The target is a bacterial class I SAM-dependent methyltransferase.

Target sequence: MRLHAVRDTLGAEGPRHDAGQSERAQRLLNITPETGELLAVLVRATGARRVLEIGTSNGYSTLWLAGATAALGGGVTTLEYAAHKIALAQRNFAHADVEGCVDLIHTDAGAWLAAAGSATFDLVFLDAERTLYCHWWPQLRRVLRPGGLLVVDNALSHATEMAPFAALLQADAAFTCTTLPVGNGELLAVKDA

Starting binder sequence: MRLRPKVDISEEKTPDGTFLILRFTFPPGMPPSEQAKFRSALGVDARDDPETNSVEVRLPLDR

The two are predicted to dock like this:
């Protein structure tokens, strides 16, 4: 499968690339393979066919999501702000032959979310700038369908920076939340039906 | 049945920039120990408002 080959290549290349980068903005900051496996399980377990990802980077996590949801007849919408990462992800998606089920959008996530329809997504994966999550929250909760799943990367590795958003989720009576010690810490939040 | 803070989200424009304001108001009957845990999780930058029994966090939004 071309998807798995490209995915495994990106999994190996990301950490090597980042080890050579002194500037954080140039780093890919990919999820761990264990988080990728978790995402695949969650997509399949929830039956998610309409998946939103915020923070594409080089597309590594997108390939995990796409592989899982495509088996269900679904697709992934993935948002990326940085033009150089868009170009990189486009090449990787073409190599992986997933352009038919991945919708890569070069956009500001806040503006895009404001225009998106309510209850559109079965699963939302956040892997972007954590200081923006609280700002996005009213629209994030709106676009997630009742019964849908929110997954947030880096909940343990960046716990201090994540704290305001984790508190927002904890205070929201419509959500049931837990954090798993998988990879860099995955916050899971289910929106009540 | 665990009581939860009420959350209000707003924006504040100042000469130094725009801030996102998260206000968590603790309902009557929420145990003081649970309120303290919530405040501790927000970190040292959270600001108490005893008149409304709430805690507030200001997050920078822009340049």
């Amino acid at each position: 499968m071309r998807l798995h080959a490209v995915r495994d290549t990106l999994g190996a290349e990301g950490p090597r690339h980042d080890a050579g980068q002194s500037e954080r903005a140039q780093r890919l900051l990919n999820i761990t393979p264990e988080t990728g496996e978790l995402l695949a399980v969650l997509v399949r377990a929830t039956g998610a066919r309409r998946v939103l990802e915020i923070g594409t980077s080089n597309g590594y996590s997108t390939l995990w999501l796409a592989g899982a949801t495509a088996a269900l007849g679904g697709g992934v919408t993935t948002l990326e702000y940085a033009a150089h990462k868009i170009a990189l992800a486009q090449r990787n998606f073409a190599h992986a032959d997933v352009e038919g089920c991945v919708d890569l959008i070069h956009t500001d996530a806040g503006a895009w979310l404001a225009a998106a329809g309510s209850a559109t997504f079965d699963l939302v994966f956040l892997d972007a700038e954590r200081t923006l999550y609280c700002h996005w929250w009213p629209q994030l909760r709106r676009v997630l369908r009742p019964g849908g799943l929110l997954v947030v990367d880096n909940a343990l590795s960046h716990a201090t920076e994540m704290a305001p958003f984790a508190a927002l989720l904890q205070a929201d009576a419509a959500f049931t939340c837990t954090t798993l010690p998988v990879g860099n810490g995955e916050l899971l939040a289910v929106k009540d039906a | 049945m665990r009581l939860r803070p009420k959350v209000d989200i707003s924006e504040e424009k100042t000469p130094d920039g725009t801030f996102l304001i998260l206000r968590f108001t603790f309902p009557p009957g929420m145990p003081p120990s649970e309120q303290a845990k919530f405040r501790s999780a927000l970190g040292v930058d959270a600001r108490d408002d005893p008149e409304t029994n709430s805690v507030e966090v200001r997050l920078p939004l822009d340049r």

All structures and outcomes here come from computed predictions, and no affinity has been measured.

The first design changes the binder's Leu61 to Asn, and the predicted effect on binding is neutral. In this loop position, both side chains rest against the target's His135, so that contact does not seem to need a hydrophobic partner. A salt bridge also appears between binder Arg63 and target Asp108, without a net benefit. The starting binder remains the best design so far.

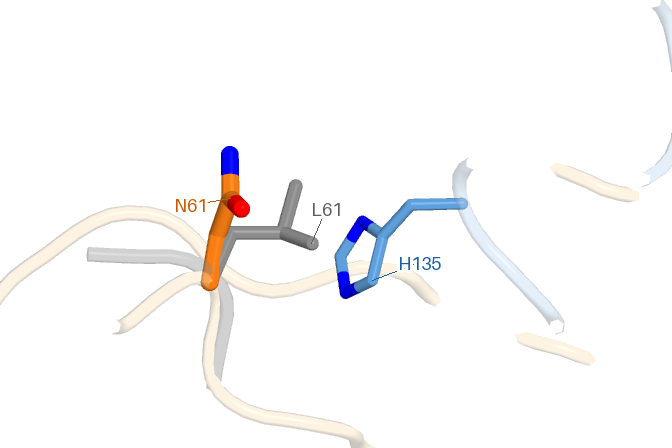
Leu61 to Asn beside target His135, with the old side chain in gray, the new one in orange and the target in blue. In every panel, a dashed line is a polar contact in that particular model; only those that persist from model to model count as bonds in the text.

Changing Leu22 to Met probably leaves the binder holding the target less tightly. Leu22 projects from the second strand onto the target's Cys134 and Leu168, whereas the Met variant has no reliably predicted position on the target. Met is also hydrophobic, so the loss may reflect shape: a longer, flexible chain replaces a compact, branched one. Leu22 stays.

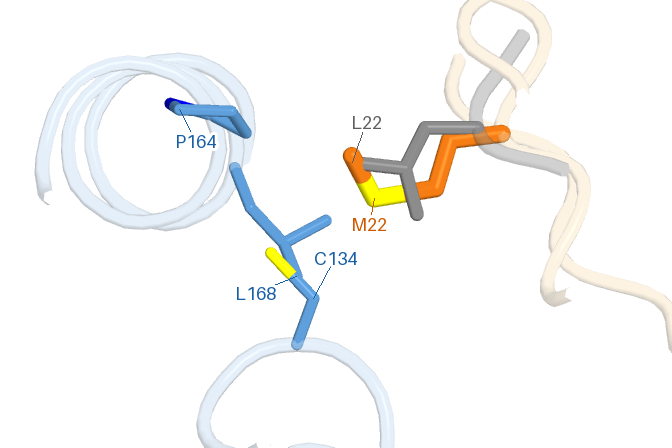
Leu22 to Met, with target Cys134, Pro164 and Leu168.

With Asp45 changed to Leu, predicted binding is far worse. This loop residue has no consistent contact with the target, yet replacing it leaves the complex uncertain. The contacts do not explain the result, although Asp may help shape the binder's own loop. The mutation is dropped.

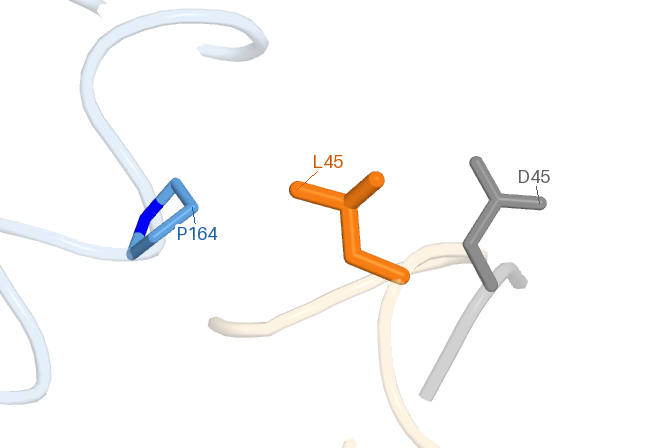
Asp45 to Leu, near target Pro164.

Carrying both Phe24 to Trp and Phe38 to Tyr, the binder is expected to interact far more weakly than the best design so far. Phe24, on the second strand, covers target Ala167, Leu168 and Ala171, while Phe38, on the helix, meets Ala167 and Gln170. Enlarging the rings may crowd this stretch of target helix, but the variant cannot be placed with confidence, and neither mutation can be blamed separately. Neither is kept.

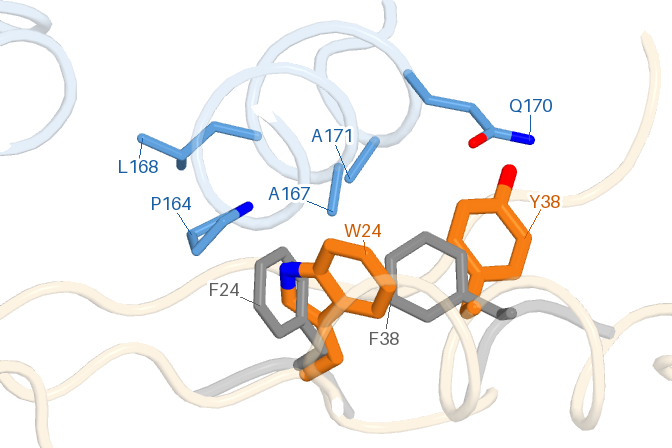
Phe24 to Trp and Phe38 to Tyr, laid onto the earlier design's pose, with target Ala167, Leu168, Gln170 and Ala171.

In the Leu22 to Phe variant, modelled binding is far weaker than in the starting binder. Leucine's packing against target Cys134 and Leu168 gives way to an uncertain arrangement. Two hydrophobic replacements have now fared worse, suggesting that the site selects for size and shape as well as nonpolar character. Leu22 is retained.

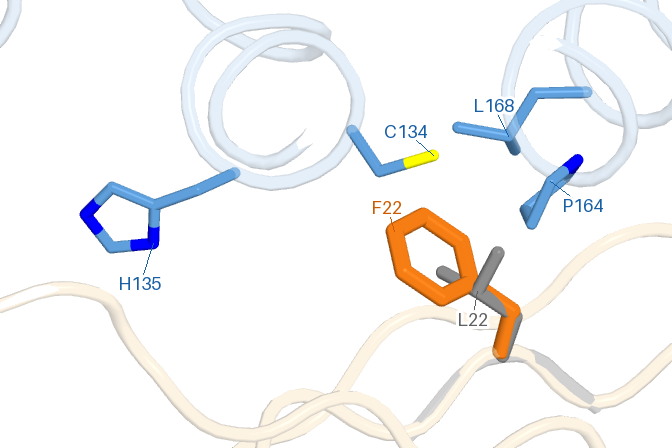
Leu22 to Phe, laid onto the earlier design's pose, with target Cys134, His135, Pro164 and Leu168.

The next mutation is Ala41 to Met, and the computed verdict is stabilizing for binding. From the binder's helix, alanine only grazes target Ala163, while methionine extends to lie against Ala167. The longer side chain plausibly covers surface that a methyl group cannot reach. This becomes the best design so far.

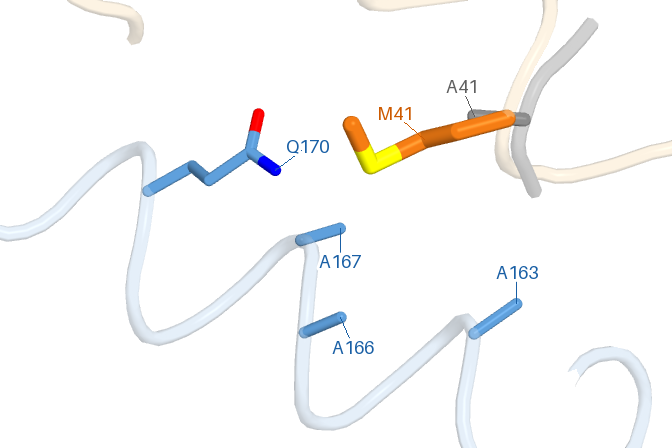
Ala41 to Met, with target Ala163, Ala166, Ala167 and Gln170.

Together, Ile9 to Phe and Leu22 to Glu probably leave the binder attached far less tightly. Ile9, on the first strand, touches target Leu168, and Leu22 now sits among Cys134, Pro164 and Leu168. No dependable complex is predicted for the variant. Burying a carboxylate among nonpolar groups is usually costly, though the larger ring at position 9 may also contribute. Both mutations are discarded.

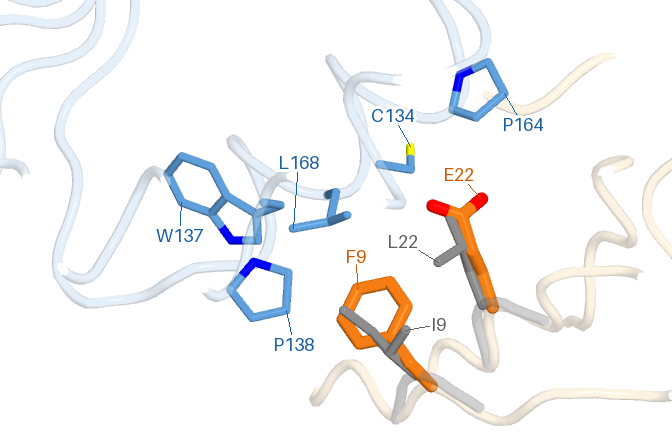
Ile9 to Phe and Leu22 to Glu, laid onto the earlier design's pose, with target Cys134, Trp137, Pro138, Pro164 and Leu168.

When Arg4 becomes Gln, computed binding is far worse. From a loop near the binder's N terminus, Arg4 hydrogen-bonds to the backbone of target Gln170, Asp172 and Phe175, and lies against Ala171 and Ala173. The end of a helix exposes carbonyl oxygens that suit a long, positively charged donor. Gln is shorter and neutral, which may be why its variant finds no convincing placement. Arg4 stays.

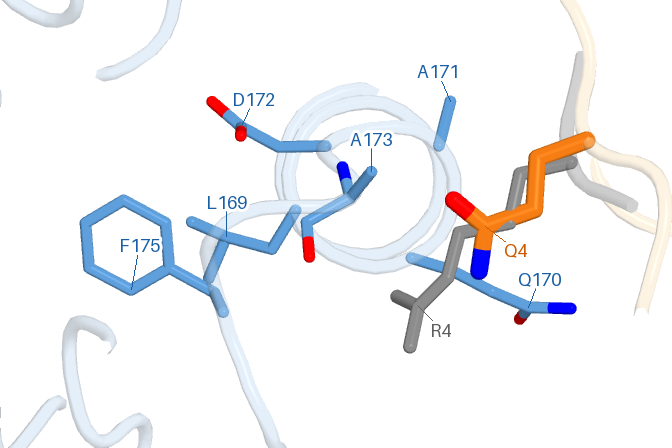
Arg4 to Gln, with target Gln170, Ala171, Asp172, Ala173 and Phe175.

A binder carrying Ile9 to Leu and Phe24 to Tyr forms a far weaker predicted interaction than the best design so far. Both original residues touch target Leu168, and Phe24 also covers Ala167 and Ala171. The variant's contacts are uncertain. Altered branching or a hydroxyl in a nonpolar patch could each disturb the fit, and this design cannot distinguish them. Neither mutation carries forward.

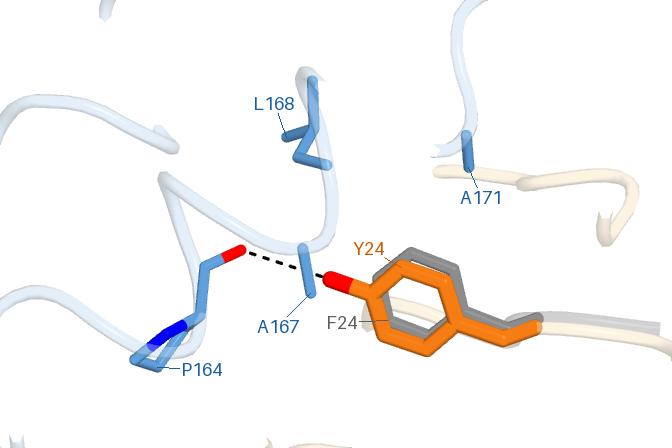
Phe24 to Tyr, from the design that also changes Ile9 to Leu, with target Pro164, Ala167, Leu168 and Ala171.

In the variant with Leu20 to Ala and Leu59 to Gln, predicted binding is far stronger than in the best design so far. Leu20, on the second strand, leans on target Cys134 and His135, whereas Ala only brushes His135. On the fourth strand, Gln59 keeps leucine's contact with Pro164 but exchanges Cys134 for Thr131.

Elsewhere, binder Ile9 gains target Trp137 and Pro138, and Leu61 gains Leu132. Meanwhile Arg4 loses its hydrogen bond to Asp172, Leu22 leaves Leu168, and Phe24 leaves Ala171. Less bulk around Cys134 may let the binder settle differently, though the credit belongs to the pair. Both mutations join Met41 in the best design so far.

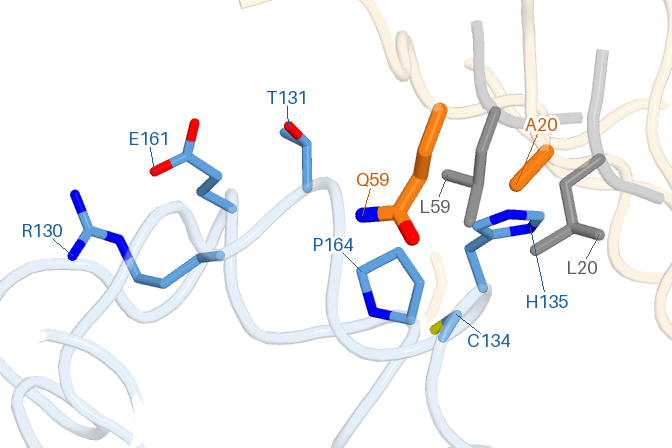
Leu20 to Ala and Leu59 to Gln, with target Thr131, Cys134, His135, Glu161 and Pro164.

For Val57 to Ile, the predicted verdict is strongly destabilizing for binding. Both side chains reach from the fourth strand to target Pro164, so the contacts offer no explanation. The extra carbon may simply be hard to accommodate. Val57 stays.

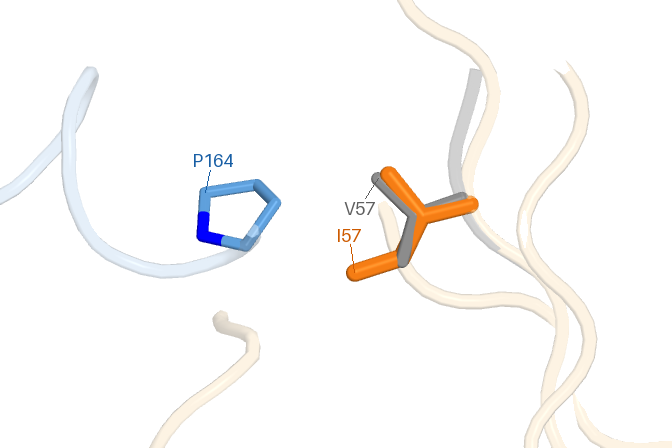
Val57 to Ile, against target Pro164.

Changing Met41 to Glu probably leaves the binder holding the target about as tightly. Met41 now packs against target Ala167 and Gln170, while Glu only skims Ala163 and Gln170, and binder Pro5 loses its contact with Ala171. Since these losses cost so little, methionine's packing seems dispensable in this background, and the position may be exposed enough to tolerate charge. With no clear gain, Met41 remains.

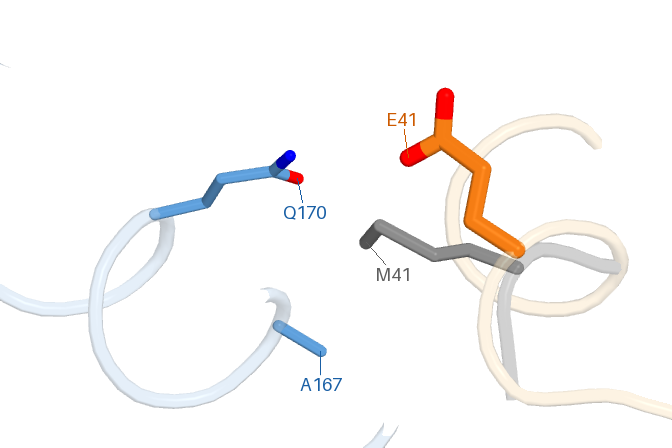
Met41 to Glu, with target Ala167 and Gln170.

With Phe24 changed to His, modelled binding is far worse. The phenyl ring lies on target Ala167 and Leu168, and the smaller, more polar imidazole yields no trustworthy complex. This mutation stands alone, so it is the clearest evidence that the patch prefers a nonpolar ring. Phe24 is kept.

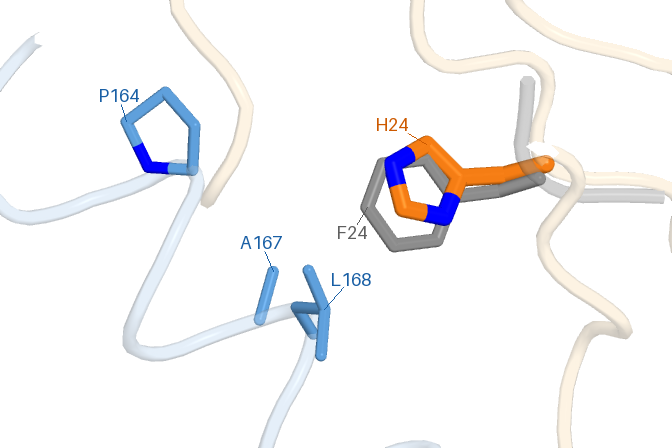
Phe24 to His, laid onto the earlier design's pose, with target Pro164, Ala167 and Leu168.

Carrying Phe38 to Tyr, the binder is predicted to interact more strongly than the best design so far. Phe38 at this stage touches target Ala167 and Ala171. Tyr packs against Gln170 and Ala171 and hydrogen-bonds to the Gln170 backbone, so its hydroxyl has a partner, a likely source of the gain. Binder Gln59 also gains a hydrogen bond to the backbone of target Glu161, while Met41 loses Gln170. The result casts suspicion on Trp24 in the earlier pairing, although the background has since changed. Tyr38 is kept.

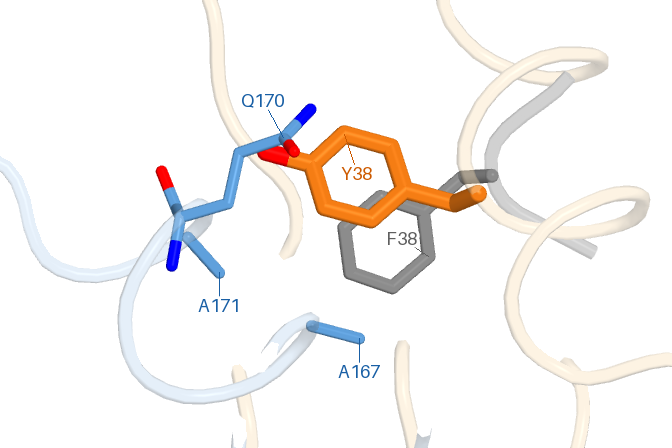
Phe38 to Tyr, with target Ala167, Gln170 and Ala171.

In the variant with Arg4 to Ile and Leu61 to Met, expected binding is far weaker than in the best design so far. Arg4 hydrogen-bonds to the target's Gln170 backbone, which an Ile side chain cannot do, and Leu61 rests on Leu132 and His135. The new complex is uncertain. Earlier single mutations point toward the loss of Arg4, but Met61 is not tested alone. Both are dropped.

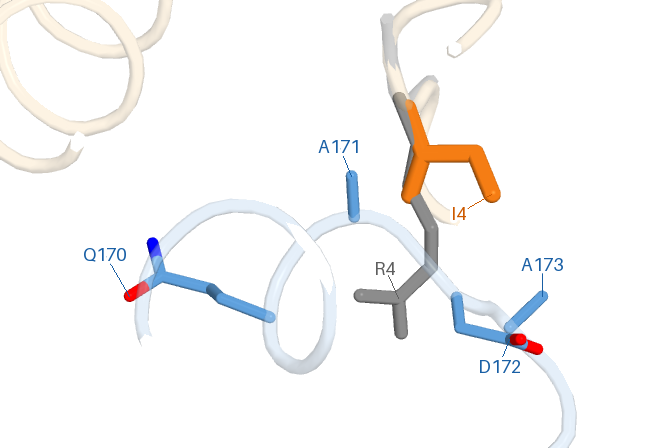
Arg4 to Ile, from the design that also changes Leu61 to Met, laid onto the earlier design's pose, with target Gln170, Ala171, Asp172 and Ala173.

The best design overall combines Leu20 to Ala, Phe38 to Tyr, Ala41 to Met and Leu59 to Gln. It has a confidently modelled interface and is predicted to bind far better than the starting binder.

Final binder sequence: MRLRPKVDISEEKTPDGTFAILRFTFPPGMPPSEQAKYRSMLGVDARDDPETNSVEVRQPLDR

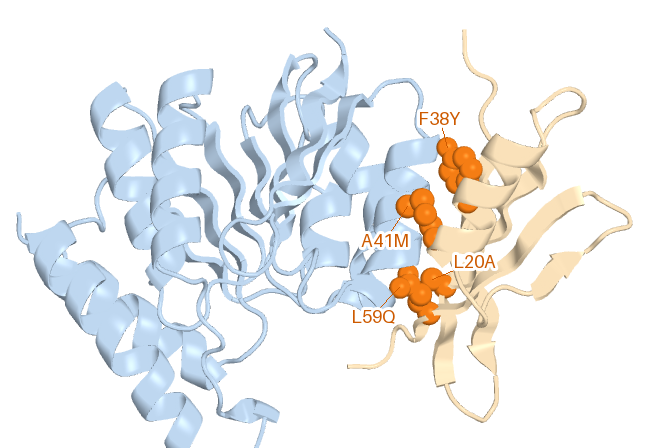
The final complex, with the target in pale blue, the binder in pale orange and the side chains that differ from the start as orange spheres.

For this target, the predictions favor closely fitted nonpolar side chains at the center: binder Ile9 against target Trp137, Pro138 and Leu168, Leu22 against Cys134, Pro164 and Leu168, Phe24 over Ala167 and Leu168, and Val57 on Pro164. Around them, they favor hydrogen bonds to the target's backbone, from Arg4 and Tyr38 to Gln170 and from Gln59 to Glu161, with Gln59 accompanied by a small Ala20. Position 41 does better with Met than Ala but also accepts Glu, and position 61 tolerates Asn in the starting binder. The changes the predictions disfavor are added bulk at positions 22 and 57, a polar ring at 24, and the loss of Arg4 or Asp45.